A lone glutamate sat among the leucines of this largely hydrophobic site, formed by helix, strands and loops on a UBC core domain-containing protein from Dikarya.

The target sequence was: MALSLVLGTLRIECGDNYPDVPPVISFVSKVNLSFVGPNGKVDPMKLPVLANWIPASTLETILVHMRREMAGAHNRKLPQPPEGSVY

The starting binder was an antibody Fv: VH: QVQLVQSGAEVRKPGASVKVSCKASGDSFSSLAFSWVRQAPGQGLEWMGGILPILEMTNYAQAFQGRVTITANESTSTAYMELSSLRSEDTAIYYCARRRSLLSGLKYWGAGTLVTVSS VL: DIQMTQSPSTLSASIGDRVTITCRASEGINNMLAWYQQKPGKAPKLLIYKASTLDSGAPSRFSGSGSGTDFTLTISSLQPDDFATYYCQQLVVFPSTFGGGTKLEIK

Predicted starting complex, target first:
């Protein structure tokens, strides 16, 4: 049975093949980030921990990598949607 | 070995505010979700709100109607809960608690902070 | 919000009994359910997470089962140390609501 989590504005879906395949990650609140698509899903090809997924990786490792990407100059420059907007 | 150390007991009058702290030691502070849970005398556990410090994400139970503010300071490994517009019904023990991992339950608990609201 | 309903609210049992406590969610929570034990004057102690995974600090006589909306905590042979109040909690969505508790009294 697949597992899913909603943590504030972040949704984490661990499918039946997790941890052999990475989880699907999406934002509930609208964000403008280089690794997040127009529907709020994190593009696994744009977040290295997901693109190079290994089964020993943890969900916490994903969060660490996301913060690192969010702190990058490219993402810090992006205008963000109004607070409270959702997909 | 994770320890959560909470600030001491507080007495307040109705209408005031209280801020309780929870200092974490041991594991990484930022990547793990913290919860604030209260328990009124003789009553059950009530989840108040939580924070994921690494992404600065918070969520609050509707029962507190905008009266609660949860924050964190990564440099001091400390989470805070502020409850405003206090009522006598807010007399309770306030716990901070933390998951061991994002898929686990609340493994680590503080000893609790008694907040007494009396006129 | 997801409501968590525990039953019974109070349970009396004898040492050696098999004890069962139930928890029902108002909507599906997959297996994201935890069980806690709380003794008077103490913080809750995690027993079970992900519905059936025994926490390393919990005695092996405790077990959990269920998925979706209906969950069970079982104590296979009740011991004196098991006198306490037990809570379930869903951890699938915020607010991460608790059940109302089950007070277990030893006869």
């Amino acid at each position: 049975m697949a597992l899913s989590l909603v943590l504030g504005t972040l949704r984490i879906e661990c499918g039946d093949n997790y941890p052999d395949v990475p989880p699907v990650i999406s934002f509930v609140s609208k964000v403008n980030l280089s690794f997040v698509g127009p529907n709020g899903k994190v593009d696994p090809m744009k977040l290295p921990v997901l693109a190079n997924w290994i089964p020993a990786s943890t969900l916490e490792t994903i969060l660490v990598h996301m913060r690192r990407e969010m702190a990058g100059a490219h993402n810090r420059k992006l205008p963000q949607p109004p607070e409270g907007s959702v997909y | 070995q994770v320890q959560l150390v909470q600030s001491g007991a507080e007495v307040r009058k109705p209408g005031a505010s209280v801020k309780v702290s929870c200092k974490a030691s041991g594991d990484s502070f930022s990547s793990l979700a913290f919860s604030w849970v209260r328990q009124a005398p003789g009553q059950g556990l009530e989840w108040m709100g939580g924070i994921l410090p690494i992404l600065e994400m918070t969520n609050y139970a509707q029962a507190f109607q905008g009266r609660v503010t949860i924050t964190a300071n990564e440099s001091t490994s400390t989470a805070y809960m502020e409850l405003s517009s206090l009522r006598s019904e807010d007399t309770a023990i306030y716990y901070c608690a933390r998951r061991r991992s994002l898929l686990s339950g609340l493994k680590y608990w503080g000893a609790g902070t008694l907040v007494t609201v009396s006129s | 919000d997801i409501q968590m309903t525990q039953s019974p609210s109070t349970l009396s049992a004898s040492i050696g009994d098999r004890v069962t406590i139930t928890c029902r969610a108002s909507e599906g929570i997959n297996n994201m359910l935890a069980w806690y034990q709380q003794k008077p004057g103490k913080a809750p102690k995690l027993l079970i997470y992900k519905a059936s995974t025994l926490d390393s600090g919990a005695p092996s006589r405790f077990s959990g089962s269920g998925s979706g909306t209906d969950f069970t905590l079982t104590i296979s042979s009740l011991q004196p140390d098991d006198f306490a109040t037990y809570y379930c909690q869903q951890l699938v969505v915020f607010p991460s609501t608790f059940g109302g508790g089950t007070k277990l009294e030893i006869k």

All structures and outcomes here were computed predictions, and none was checked by experiment. Numbering runs sequentially along each chain. Each step mutated the best design so far, called the incumbent.

Step 1 made heavy-chain A33I, and the variant was predicted to bind far tighter than the start. The starting antibody could not be placed reliably on the target, whereas the new CDR-H1 isoleucine rested against target Leu7. A larger hydrophobic side chain plausibly reached a surface that alanine could not. This variant became the incumbent.

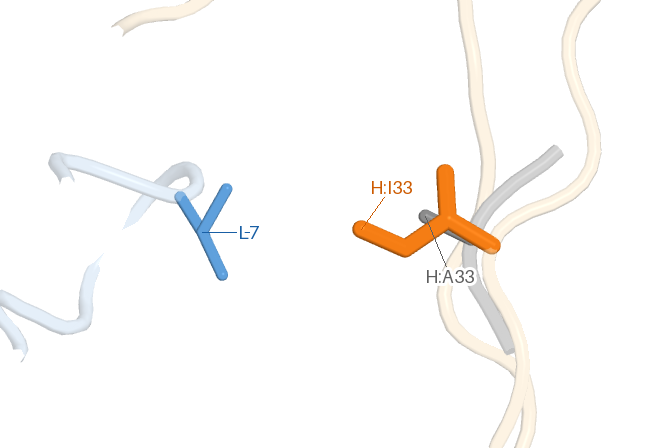
Heavy-chain A33I is shown beside target Leu7, with the old side chain gray, the new one orange and the target blue. Here and below, any dashes link polar atoms that lie close in one sampled model; the text counts only contacts that most of the models share.

Step 2 paired heavy-chain F34L with light-chain V92T, which, per the model, probably impaired recognition severely. Light-chain Val92 had touched target Leu5 and shared a backbone hydrogen bond with target Val6, while heavy-chain Phe34 had no stable contact. The variant had no reliable binding mode, neither mutation could be blamed alone, and the incumbent stayed.

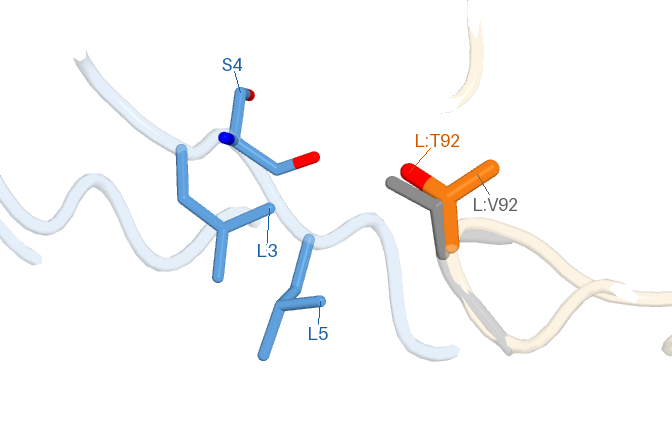
Light-chain V92T is overlaid on the earlier pose near target Leu3, Ser4 and Leu5.

Step 3 combined heavy-chain S31T and L106D with light-chain V92T, and predicted binding moved upward. Light-chain Thr92 kept the backbone bond to target Val6 and traded packing on Leu5 for a hydrogen bond to the Ser4 backbone. Threonine resembles valine in shape but carries a hydroxyl, which may suit an exposed strand edge. Heavy-chain position 31 still lay against target Glu60, and position 106 still made no lasting contact. All three mutations were kept, with the credit shared.

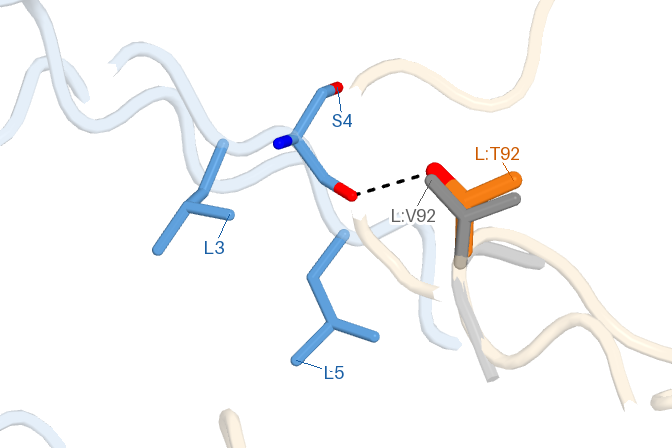
Light-chain V92T is shown with target Leu3, Ser4 and Leu5.

Step 4 tried light-chain K50E, which the model said weakened the interface. The lysine had leaned on target Leu3, which glutamate only grazed, and heavy-chain Leu102 lost its backbone hydrogen bond to target Glu60. Lysine's longer hydrocarbon stem probably made it a better neighbour for leucine, and it was retained.

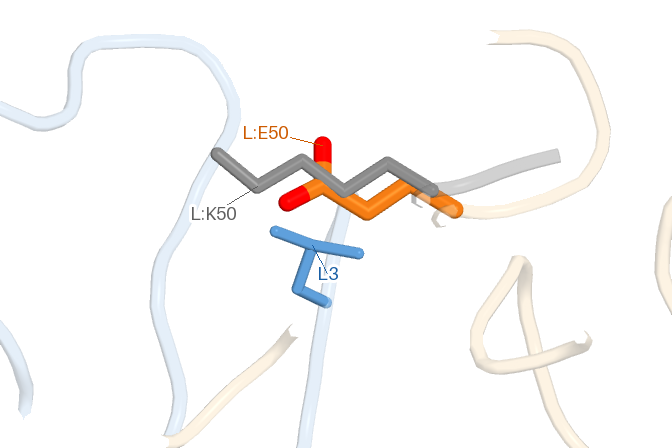
Light-chain K50E is shown beside target Leu3.

In step 5, with heavy-chain L55R and R99L plus light-chain N31L and K50I, affinity was expected to fall sharply. Heavy-chain Leu55 had brushed target Leu10, Leu63 and Met70, and heavy-chain Arg99 had brushed target Leu5. The two light-chain residues had met target Met1 and Leu3, respectively. No dependable placement remained, and the set was dropped. Arginine's charge in a greasy patch was one possible cause.

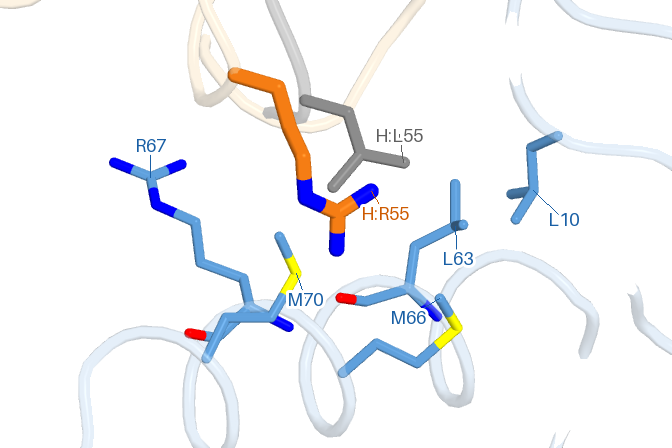
Heavy-chain L55R is overlaid on the earlier pose near target Leu10, Leu63, Arg67 and Met70.

Step 6 changed CDR-H2 with heavy-chain I54M, L55Q and M57H, and the variant was modelled as binding far weaker than the incumbent. Heavy-chain Ile54 had covered Leu63, Val64 and Arg67 on the target helix, and heavy-chain Met57 had covered target Leu7, Thr9 and Leu10. The variant could not be positioned with confidence and was discarded. Glutamine and histidine may have been too polar for this surface.

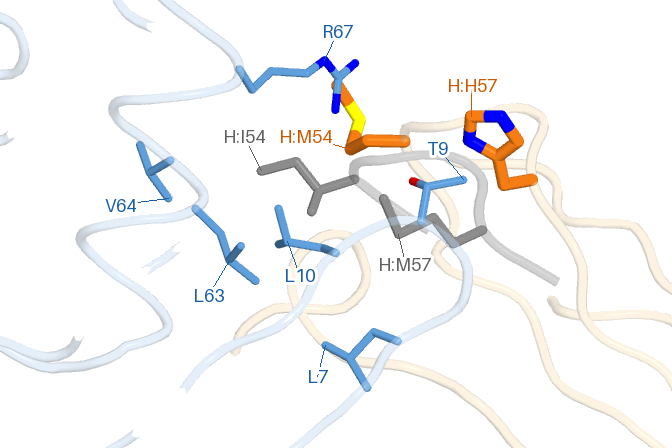
Heavy-chain M57H and I54M are overlaid on the earlier pose near target Leu7, Leu10, Leu63 and Arg67.

Step 7 made heavy-chain L55V and L103A, which, per the model, probably damaged recognition badly. The valine lost leucine's light contacts, and the alanine met target Leu3 instead of Leu59. Both side chains stayed nonpolar but shrank, suggesting that reach mattered too. Neither was kept.

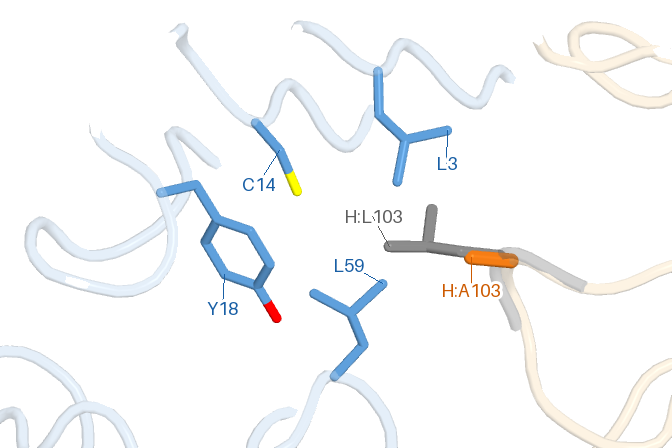
Heavy-chain L103A is shown with target Leu3, Cys14, Tyr18 and Leu59.

Step 8 tested heavy-chain L103Q alone, and computed binding moved steeply downward. Glutamine still reached target Leu59 and added Leu3, but light-chain Asn31 and Lys50 lost their contacts with target Met1 and Leu3. Burying an amide among leucines costs it hydrogen bonds to water, which probably made these contacts a poor bargain. Leucine stayed.

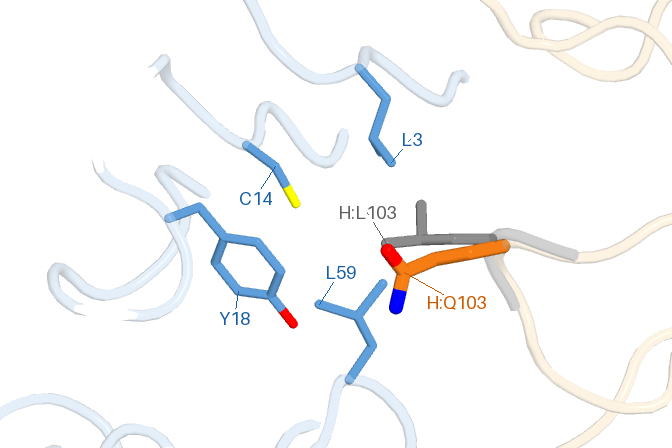
Heavy-chain L103Q is shown with target Leu3, Cys14, Tyr18 and Leu59.

Step 9 introduced heavy-chain L52R and L102F, which the model said greatly weakened the interface. Both leucines had pressed against target Leu63, and heavy-chain Leu102 also against target Leu59 and Glu60. No convincing complex emerged, so the pair was rejected. Added charge or bulk against the helix could have been responsible.

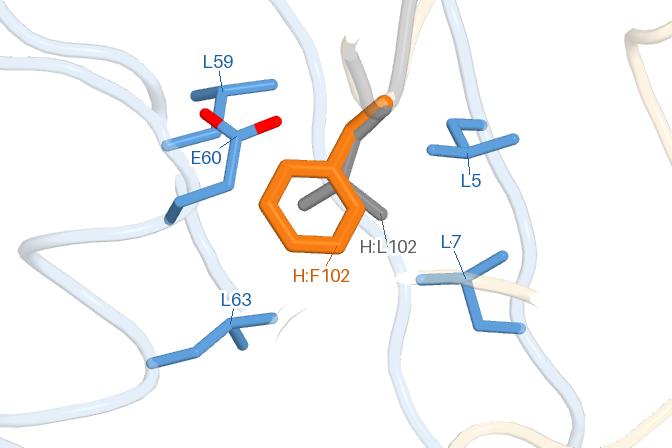
Heavy-chain L102F is overlaid on the earlier pose near target Leu59, Glu60 and Leu63.

In step 10, with light-chain V93W, affinity was expected to hold about steady. Tryptophan lay on target Val6 as valine had, while hydrogen bonding to target Ser4 passed from light-chain Thr92 to light-chain Asn30. The position apparently had room for a large ring but gained little from it, and the incumbent stood.

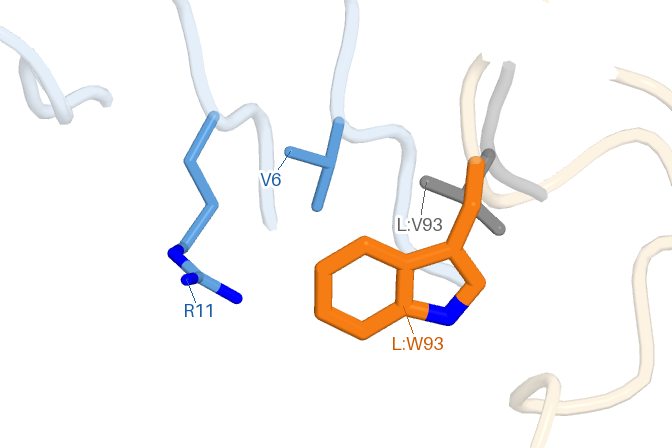
Light-chain V93W is shown with target Val6 and Arg11.

Step 11 combined heavy-chain L32Q, I54V and R99A with light-chain T92F, and the variant was predicted to bind weaker. The glutamine gained a hydrogen bond to target Glu60. However, the valine lost target Val64 and a backbone hydrogen bond to Arg67, the alanine no longer brushed target Leu5, and the phenylalanine gave up the bonds to target Ser4 and Val6. These losses seemingly outweighed the gains, and the set was dropped.

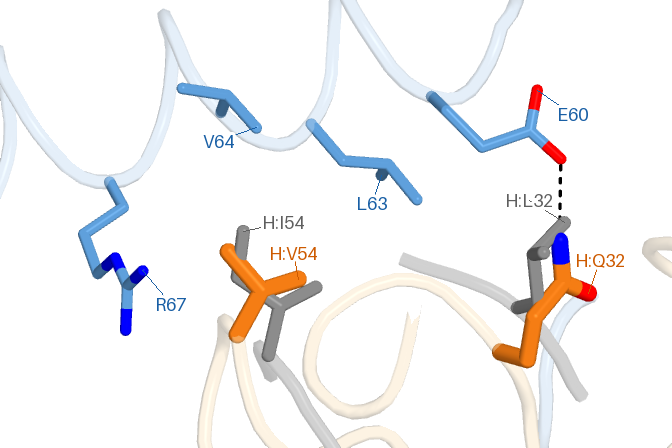
Heavy-chain I54V and L32Q are shown with target Glu60, Leu63, Val64 and Arg67.

Step 12 made heavy-chain L32N and T58I, which, per the model, probably enhanced recognition. The leucine had rested on target Glu60, which asparagine only skimmed, and heavy-chain position 58 had no stable contact before or after. The contacts did not explain the gain. Both mutations were carried forward.

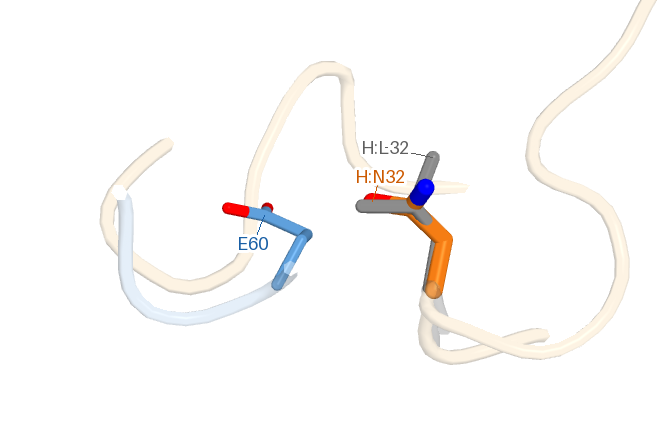
Heavy-chain L32N is shown beside target Glu60.

Step 13 made heavy-chain T31V, S101E, L102S and L103S, and modelled binding moved far downward. The serines removed the CDR-H3 leucines that had covered target Leu59, and the new glutamate replaced a serine close to target Glu60. Lost hydrophobic burial and charge repulsion were both plausible reasons why no reliable complex formed. The incumbent remained.

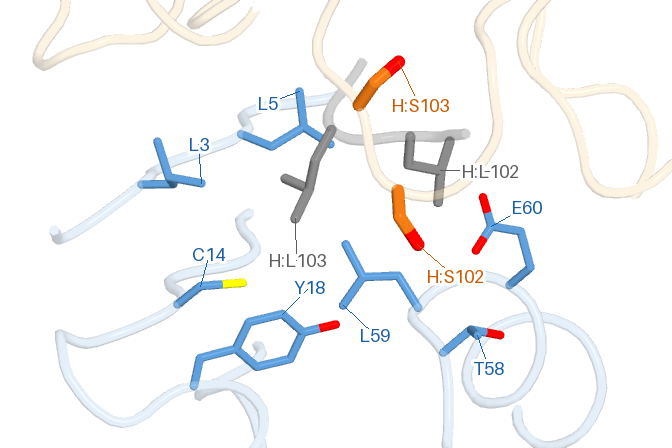
Heavy-chain L102S and L103S are overlaid on the earlier pose near target Leu3, Leu5, Leu59 and Glu60.

Step 14 joined heavy-chain F34L and K107G to light-chain N30F and S96D, which the model said strengthened the interface. Only light-chain position 30 touched the target consistently: asparagine had met Ser4, and phenylalanine spanned both Leu3 and Ser4. Heavy-chain Leu103 and light-chain Met32 also gained target Leu5. Better coverage of the hydrophobic strand may have helped, though no mutation was isolated. All four were kept, so both mutations from step 2 had now proved acceptable in other company.

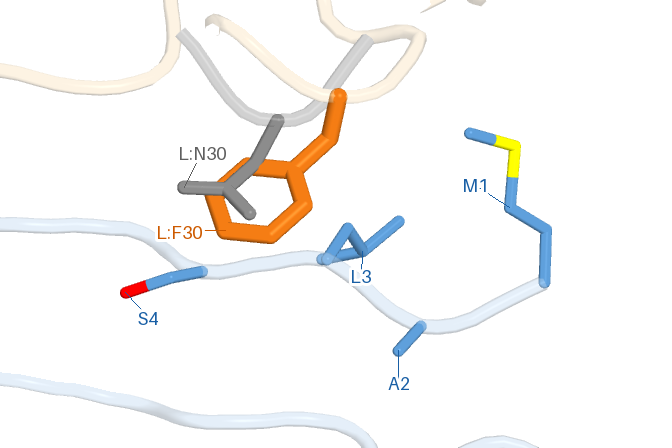
Light-chain N30F is shown with target Met1, Ala2, Leu3 and Ser4.

In step 15, with heavy-chain I33F, S101N and L102F plus light-chain F94I, affinity was expected to drop steeply. Heavy-chain Phe33 still met target Leu7, but heavy-chain Phe102 shifted toward target Leu5, Ile12, Cys14 and Tyr18, abandoning Glu60 and Leu63. Light-chain position 94 lost target Leu7 and its backbone bond to Val6. The new packing apparently could not replace the old fit, and nothing was kept.

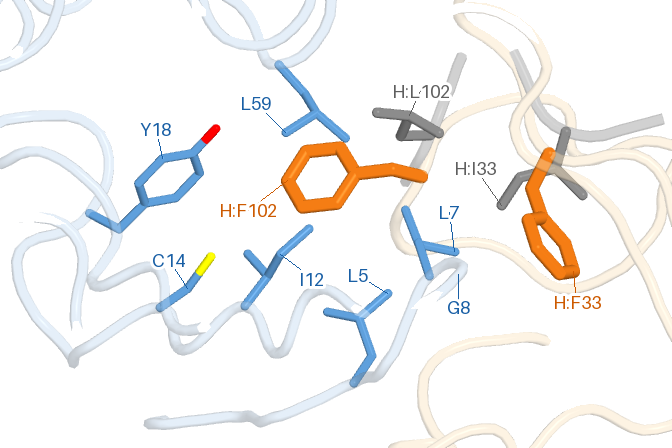
Heavy-chain L102F and I33F are shown with target Leu5, Leu7, Tyr18 and Leu59.

Step 16 paired heavy-chain L103I with light-chain N31I, and variant and incumbent were predicted to bind about equally. Heavy-chain Ile103 kept target Leu3 but lost Leu5 and Leu59, while light-chain Ile31 kept target Met1 and added Leu3. The changes may have offset each other, or each may have mattered little. The incumbent stayed.

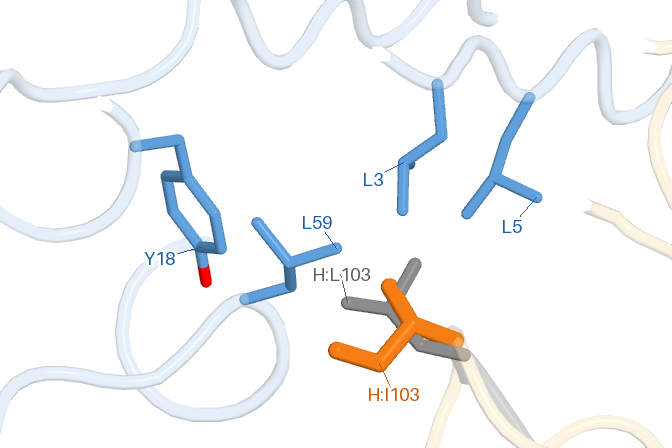
Heavy-chain L103I is shown with target Leu3, Leu5, Tyr18 and Leu59.

The best design overall came from step 14, with a confidently modelled interface and far better predicted binding than the start. It carried heavy-chain S31T, L32N, A33I, F34L, T58I, L106D and K107G, and light-chain N30F, V92T and S96D.

Its sequence was: VH: QVQLVQSGAEVRKPGASVKVSCKASGDSFSTNILSWVRQAPGQGLEWMGGILPILEMINYAQAFQGRVTITANESTSTAYMELSSLRSEDTAIYYCARRRSLLSGDGYWGAGTLVTVSS VL: DIQMTQSPSTLSASIGDRVTITCRASEGIFNMLAWYQQKPGKAPKLLIYKASTLDSGAPSRFSGSGSGTDFTLTISSLQPDDFATYYCQQLTVFPDTFGGGTKLEIK

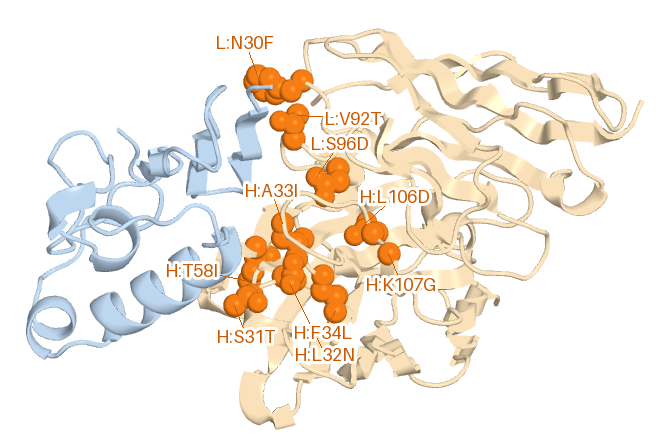
The whole final complex is shown with the target pale blue, the binder pale orange and side chains that differ from the start as orange spheres.

The predictions favored aliphatic side chains against this target's leucines. The clearest cases were heavy-chain Ile33 on target Leu7 and a large nonpolar residue at heavy-chain position 103, where leucine bridged target Leu3, Leu5 and Leu59. Heavy-chain Leu52, Ile54 and Leu102 gathered around target Leu63, and heavy-chain Met57 covered target Thr9 and Leu10, although these positions were only mutated in groups. At the charged residues, heavy-chain Leu102 made a backbone hydrogen bond to target Glu60, and heavy-chain Glu74 a salt bridge to target Arg67.

Along the strand, the favored designs paired the backbones of light-chain Thr92 and Phe94 with target Val6 and placed light-chain Phe30 over target Leu3, while light-chain position 93 tolerated extra bulk. The predictions disfavored glutamine at heavy-chain position 103 and glutamate at light-chain position 50. They also disfavored combinations that put phenylalanine at heavy-chain position 102, disrupted the backbone pairing, or made the hydrophobic contacts of CDR-H2 and CDR-H3 smaller, polar or charged.